How does a small helical protein grip a surface where oily rings sit among acidic side chains and exposed backbone? Covering a ring is generally favorable, but covering a polar group costs it its water, and something must take that water's place. This was the problem posed by a largely loop-built site on bacterial Immunity protein 42.

The target sequence: MILKHSDDFFIQWDVVFSQEDNLNLGVFNFWINDLCYPAKGINITLSSVFNALISNVVEINALKNDLGNVAIEEIDFTAFESENLVWLDTGELFQFGFGLVLGFDGDFERLFYTVDYEKTYSEVILRKGVLIETLKSLIPYVNKME

The starting design, an 84-residue minibinder: SEEEDEEILKSVERKYKVLKRLPEKLSPEEREGFEKVARIYMHMLDNDPNLTPRQKEFIILQFLRAVAKLGLAPKVKKLLEEEQ

Here is the predicted structure of the unmutated complex.
Amino acid sequence: MILKHSDDFFIQWDVVFSQEDNLNLGVFNFWINDLCYPAKGINITLSSVFNALISNVVEINALKNDLGNVAIEEIDFTAFESENLVWLDTGELFQFGFGLVLGFDGDFERLFYTVDYEKTYSEVILRKGVLIETLKSLIPYVNKME
Amino acid sequence: SEEEDEEILKSVERKYKVLKRLPEKLSPEEREGFEKVARIYMHMLDNDPNLTPRQKEFIILQFLRAVAKLGLAPKVKKLLEEEQ
């Protein structure tokens, strides 16, 4: 299944196993500039990841201050709370060293991602609203993954 | 470097000690929320022998962020100050 609201950032997930408790396990990836992340894990609990990702919508909408155009090298990603950044809950995906952090710059979303346990961060720029639309697109599928 | 790794581990140890003490300062409702959030992080930190210092740092920061989302950041900060 591909959930695409931007060419630069979208979700891909597929069911690989159905367990006895009607749990759907599988793969879950973000595609960022034609690369797949975390590109690991074949038994991810899909409903748990979907719920974790959807839960971020409230926090994103509550963010009051813009990050602006601060250089990525000047950002302190080691904080645990912020007035201008949201660390997204990615559920089980954090176990692969994957993380997402969101900041706004006017009409743009600066989406920061790590694939190496915060050793390095990279950035993709999205139009404002793309991340929320992408996360909300999981809602129709949550109960189907149980 | 070996020196950076030691600094990371000291920081992780301090934060983990605070997170282990936090339930003592919580109401029953707050404690229930904390325990649900804490389960996977504490399991990994206590039981995974393959974690590098940087991986432990990432996990402890994820743990702190999850606790802050419960509205518990002021209590965490207070305990961090006491630990110094």
């Amino acid at each position: 299944m591909i959930l695409k609201h931007s060419d630069d950032f979208f979700i891909q997930w597929d069911v690989v196993f159905s367990q006895e408790d009607n749990l759907n396990l599988g793969v879950f990836n973000f595609w960022i500039n034609d690369l797949c992340y975390p590109a690991k894990g074949i038994n991810i609990t899909l409903s748990s990841v979907f719920n974790a990702l959807i839960s971020n919508v409230v926090e994103i909408n509550a963010l009051k201050n813009d990050l602006g155009n601060v250089a990525i090298e000047e950002i302190d990603f080691t904080a645990f709370e912020s007035e201008n950044l949201v660390w997204l809950d990615t559920g089980e995906l954090f176990q692969f060293g994957f993380g997402l952090v969101l900041g706004f710059d006017g009409d743009f979303e600066r989406l920061f991602y790590t694939v190496d346990y915060e050793k390095t961060y990279s950035e993709v720029i999205l139009r404002k609203g793309v991340l929320i639309e992408t996360l909300k697109s999981l809602i129709p599928y949550v109960n189907k993954m149980e | 470097s070996e020196e950076e790794d030691e600094e990371i581990l000291k920081s992780v140890e301090r934060k983990y000690k605070v997170l282990k003490r936090l339930p003592e300062k919580l109401s029953p409702e707050e404690r229930e929320g904390f325990e649900k959030v804490a389960r996977i992080y504490m399991h990994m930190l206590d039981n995974d022998p393959n974690l590098t210092p940087r991986q432990k740092e990432f996990i402890i920061l994820q743990f702190l962020r999850a606790v802050a989302k419960l509205g518990l950041a002021p209590k965490v900060k207070k305990l961090l100050e006491e630990e110094q």

The binder's second helix lay against target Phe94 and Gln95, its third ran across the site, and its fourth reached target Phe80 and Glu81. Each variant was made from the best design so far, the incumbent. All structures and outcomes here came from computed models of the interface, not from measurement.

## Arg65Lys

Introduced into the starting design, Arg65Lys loosened predicted binding. On the binder's third helix, Arg65 had hydrogen-bonded to the backbone of target Phe77 and Ala79, rested against Phe80 and Trp87, and formed a salt bridge with Glu118. Lysine kept all of this except the bond to Ala79, while binder Met44 lost touch with Phe94. Positive charge alone was apparently not enough.

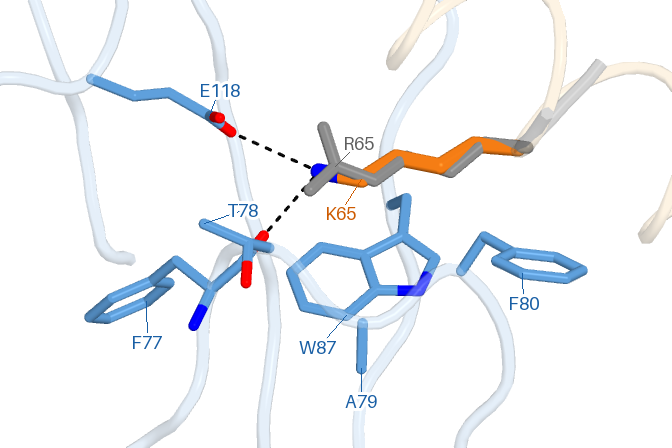
Arg65Lys near target Phe77, Ala79 and Glu118, with the old side chain gray, the new one orange and target residues blue. In every panel, a dashed line is a polar contact in that particular model; the text counts only contacts that most of the models share.

## Ala68Glu

The binder bearing Ala68Glu was predicted to underperform the incumbent badly. Ala68, on the third helix, had only grazed target Phe80, and with glutamate the complex could not be modelled reliably. A larger, negative side chain plausibly fitted poorly beside that ring and the acidic Glu81.

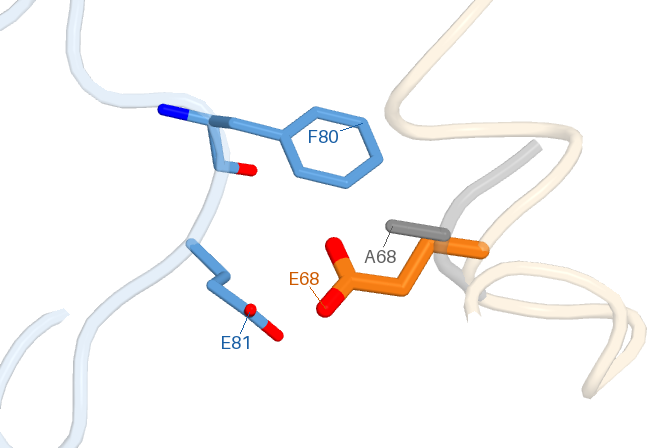
Ala68Glu beside target Phe80 and Glu81.

## Ala66Gln

With Ala66Gln, predicted binding improved. This third-helix alanine had made no consistent contact, whereas glutamine reached target Asp89. The added contact seemingly outweighed the loss of one between binder Arg54 and target Lys119. This variant became the incumbent.

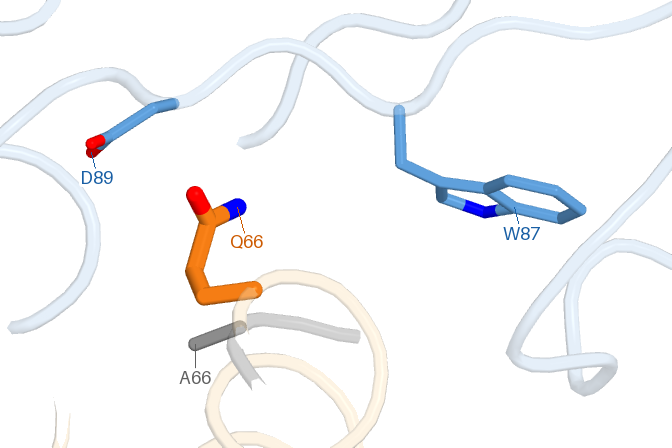
Ala66Gln beside target Trp87 and Asp89.

## Arg65Leu

Carrying Arg65Leu, the binder formed a far weaker predicted interaction than the incumbent, with no dependable placement on the target. Leucine can offer neither arginine's backbone hydrogen bonds nor its salt bridge, so it probably left those polar groups without a partner.

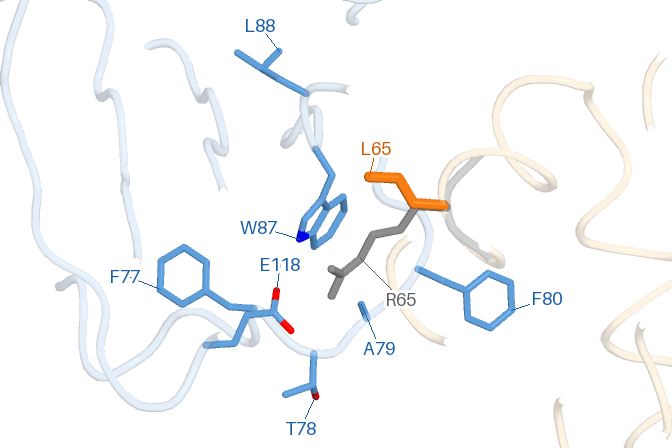
Arg65Leu, overlaid on the earlier design's pose, near target Phe77, Ala79 and Glu118.

## Phe58Leu

The Phe58Leu mutation sharply loosened predicted binding. From the third helix, Phe58 had nestled among target Phe94, Gly97, Tyr117 and Glu118; leucine reached only Phe94 and Tyr117. Binder Tyr41 and Met44 also slipped off Phe94, and new hydrogen bonds to target Leu88 and Asp89 did not compensate. The broad, flat ring seemed to seat the surrounding interface.

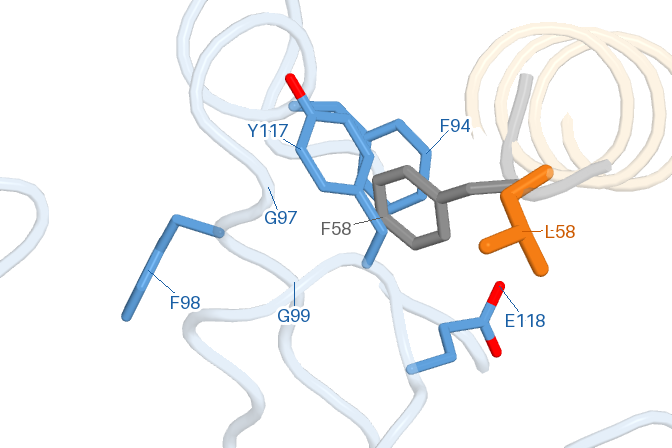
Phe58Leu among target Phe94, Gly97, Tyr117 and Glu118.

## Gln66Met

The binder bearing Gln66Met outperformed the incumbent by a wide computed margin and replaced it. Methionine lay against target Asp89 just as glutamine had, so the contacts did not explain the gain. Perhaps a flexible, nonpolar chain covered this patch with less cost in shedding water.

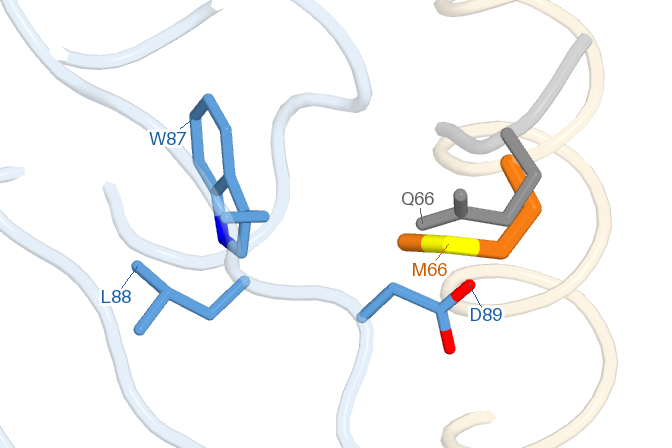
Gln66Met beside target Trp87, Leu88 and Asp89.

## Leu61Arg

With Leu61Arg, predicted binding held steady. On the third helix, arginine kept leucine's contact with target Thr78 and added a salt bridge to Glu118, while binder Lys69 lost a hydrogen bond to target Asn56. Those changes may have cancelled, and the mutation was set aside.

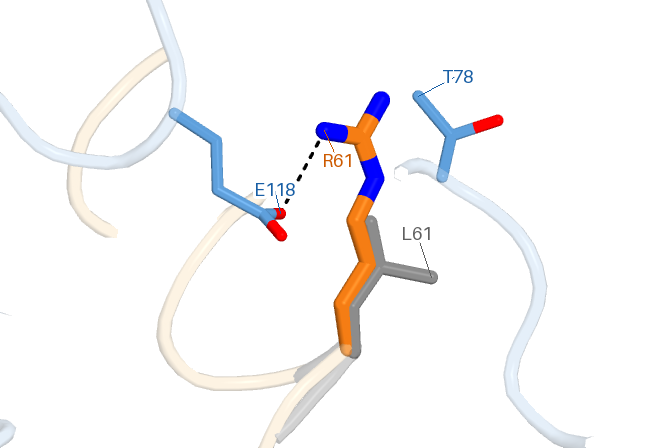
Leu61Arg beside target Thr78 and Glu118.

## Met44Ile

Carrying Met44Ile, the binder roughly matched the incumbent's predicted interaction. On the second helix, methionine had touched target Phe94 and Gln95; the shorter isoleucine touched only Gln95. The lost contact appeared dispensable, but methionine stayed.

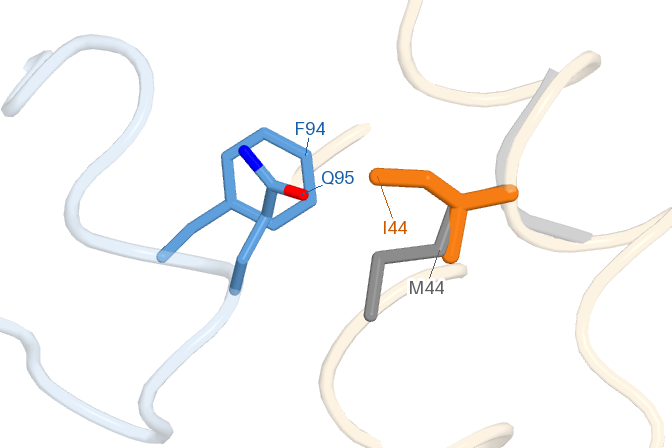
Met44Ile beside target Phe94 and Gln95.

## Val76Arg

Built into the incumbent, Val76Arg severely loosened predicted binding. Val76, on the fourth helix, by then only brushed target Phe80, yet arginine left the binding arrangement uncertain. So light a contact explained little; the long, charged chain may have crowded the ring or disturbed the binder's own packing.

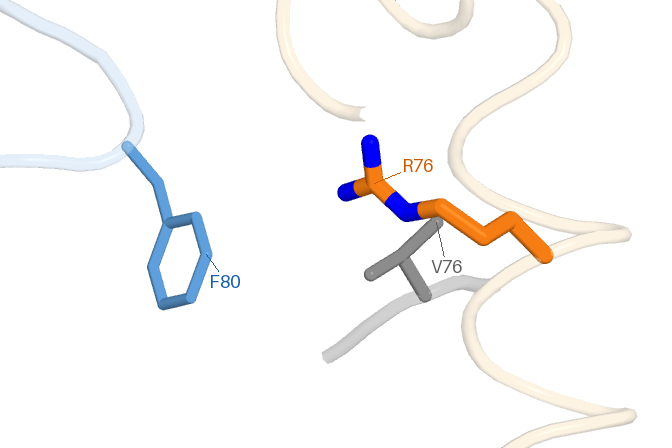
Val76Arg beside target Phe80.

## Arg54Lys

The binder bearing Arg54Lys was predicted to perform like the incumbent, which stayed in place. There, Arg54 of the third helix hydrogen-bonded to the backbone of target Tyr117 and Glu118; lysine instead leaned on Lys119. These bonds apparently added little.

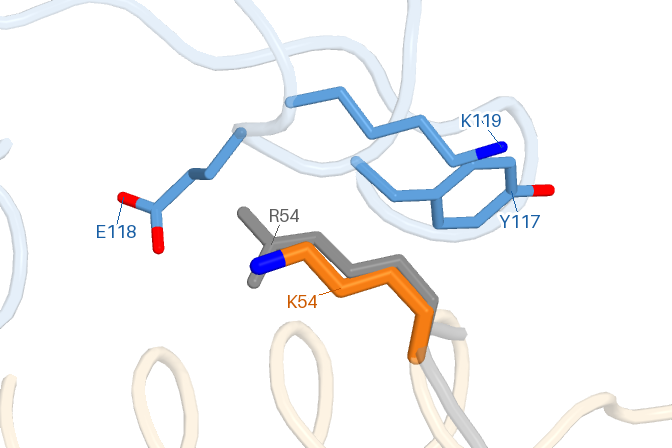
Arg54Lys near target Tyr117, Glu118 and Lys119.

## Arg65Gly, Lys69Phe and Lys77Gln

With Arg65Gly, Lys69Phe and Lys77Gln together, predicted binding deteriorated steeply, and no trustworthy complex emerged. Besides Arg65, the binder gave up third-helix Lys69, which had bonded to target Asn56, Glu59 and the Trp87 backbone, and fourth-helix Lys77, which had touched Phe80 and paired with Glu81. Removing so many polar links was a likely cause, though no single mutation could be blamed.

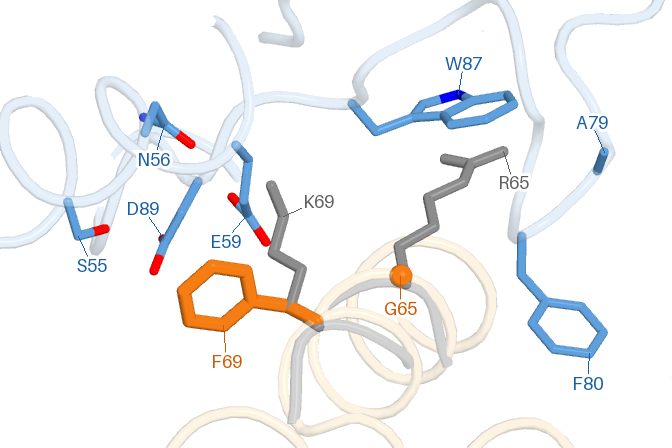
Lys69Phe and Arg65Gly, overlaid on the earlier design's pose, near target Asn56, Glu59, Phe80 and Trp87.

## Ile59Thr, Leu61Arg and Lys69Arg

Carrying Ile59Thr, Leu61Arg and Lys69Arg, the binder formed a stronger predicted interaction and became the incumbent. Along the third helix, Thr59 kept isoleucine's contact with target Phe94, and Arg61 again paired with Glu118. Arg69 hydrogen-bonded to Ser55 as well as Asn56, giving up lysine's Glu59 salt bridge and Trp87 backbone bond. Elsewhere, binder Gln55 gained a hydrogen bond to target Tyr117, and binder Phe58 reached Phe98. Leu61Arg alone had been neutral, but the credit could not be divided further.

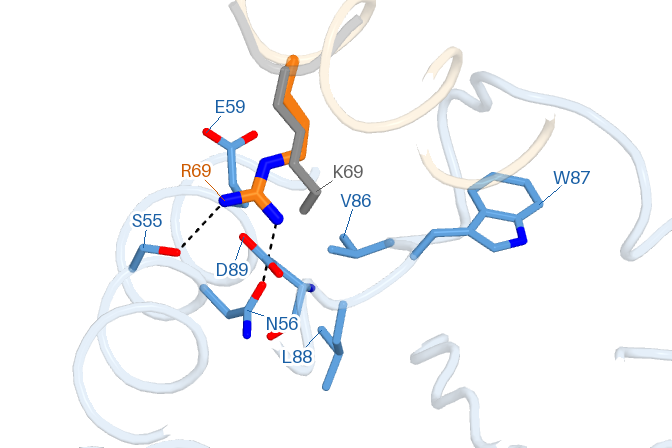
Lys69Arg near target Ser55, Asn56, Glu59 and Trp87.

## Lys77Arg

The Lys77Arg mutation preserved predicted binding and was not kept. Arginine maintained the salt bridge to target Glu81 but lost lysine's contact with Phe80, while binder Gln62 picked up Phe94. Either positive side chain seemed adequate here.

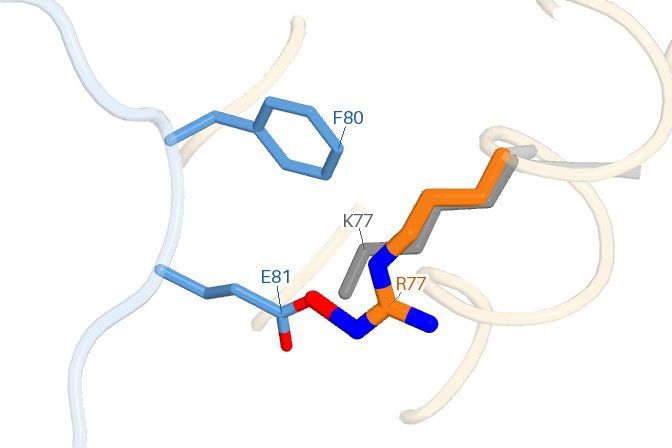
Lys77Arg beside target Phe80 and Glu81.

## Arg65Gln

The binder bearing Arg65Gln performed about like the incumbent in the predictions, so arginine stayed. Glutamine lost the salt bridge to target Glu118 but kept the backbone bonds to Phe77 and Ala79 and the contacts with Phe80 and Trp87. Set beside lysine and leucine, this suggested that those backbone bonds mattered more than charge. The background had changed, however, and binder Arg61 now also paired with Glu118.

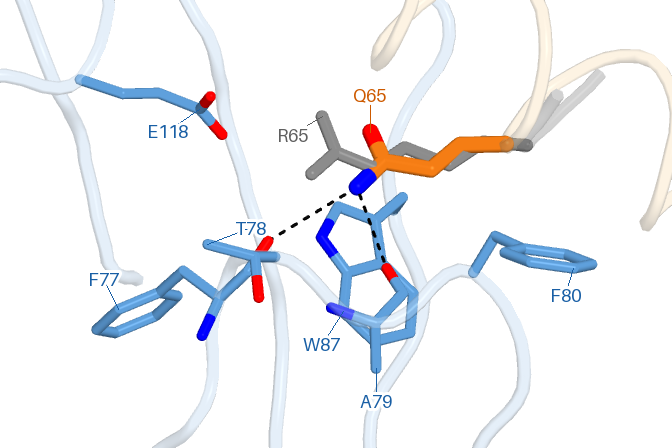
Arg65Gln near target Phe77, Ala79, Phe80 and Glu118.

## Tyr41Val, Phe58Leu and Arg69Tyr

With Tyr41Val, Phe58Leu and Arg69Tyr, predicted binding deteriorated drastically, and the binder could not be placed with confidence. The mutations removed the second-helix tyrosine resting on target Phe94, the ring beside it, and the arginine bonded to Ser55 and Asn56. Phe58Leu had been very costly alone and might have sufficed; the other contributions remained unknown.

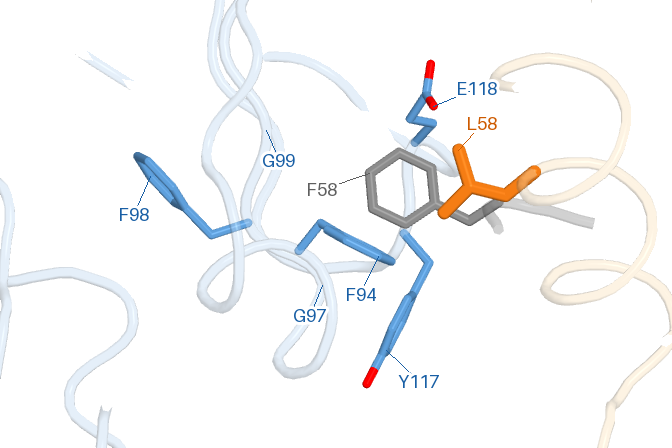
Phe58Leu among target Phe94, Gly97, Phe98 and Tyr117.

## Arg69Leu

Carrying Arg69Leu, the binder formed a weaker predicted interaction than the incumbent. Leucine still touched target Glu59 but could not hydrogen-bond to Ser55 or Asn56. This polar patch apparently called for a long hydrogen-bond donor.

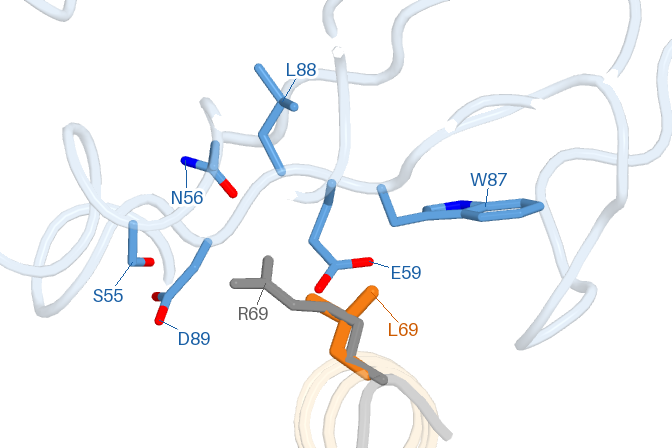
Arg69Leu near target Ser55, Asn56 and Glu59.

## What the target wanted

The best design overall carried Ile59Thr, Leu61Arg, Ala66Met and Lys69Arg. Its interface was modelled with confidence, and its predicted binding far exceeded that of the start.

The final sequence: SEEEDEEILKSVERKYKVLKRLPEKLSPEEREGFEKVARIYMHMLDNDPNLTPRQKEFTIRQFLRMVARLGLAPKVKKLLEEEQ

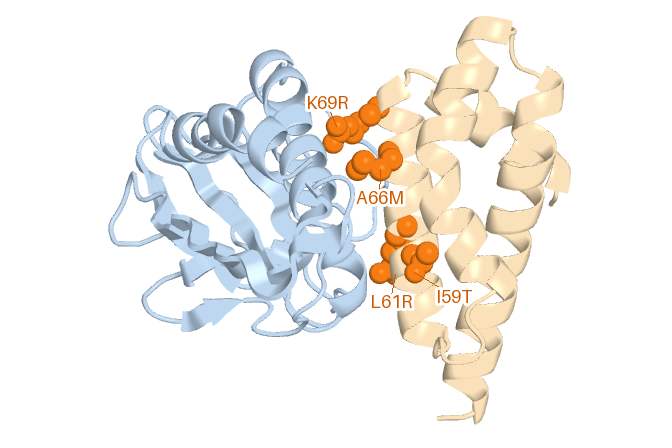
The final complex, with the target pale blue, the binder pale orange and side chains that differ from the start as orange spheres.

The predictions favored an interface carried by the binder's third helix. Position 58 needed an aromatic ring against target Phe94, Gly97 and Tyr117. Position 65 needed a donor that could bond to the backbone of both target Phe77 and Ala79: arginine or, at least alongside Arg61, glutamine. Position 66 did best with methionine against target Asp89, and position 69 favored a long donor such as arginine toward target Ser55 and Asn56. Binder positions 44, 54, 61 and 77 tolerated the substitutions tried.

The predictions argued against shrinking binder Phe58, placing leucine at 65 or 69, and relying on lysine's charge at 65. They also favored keeping binder Ala68 and Val76 small and uncharged beside target Phe80, where even a faint contact did not mean there was room to spare.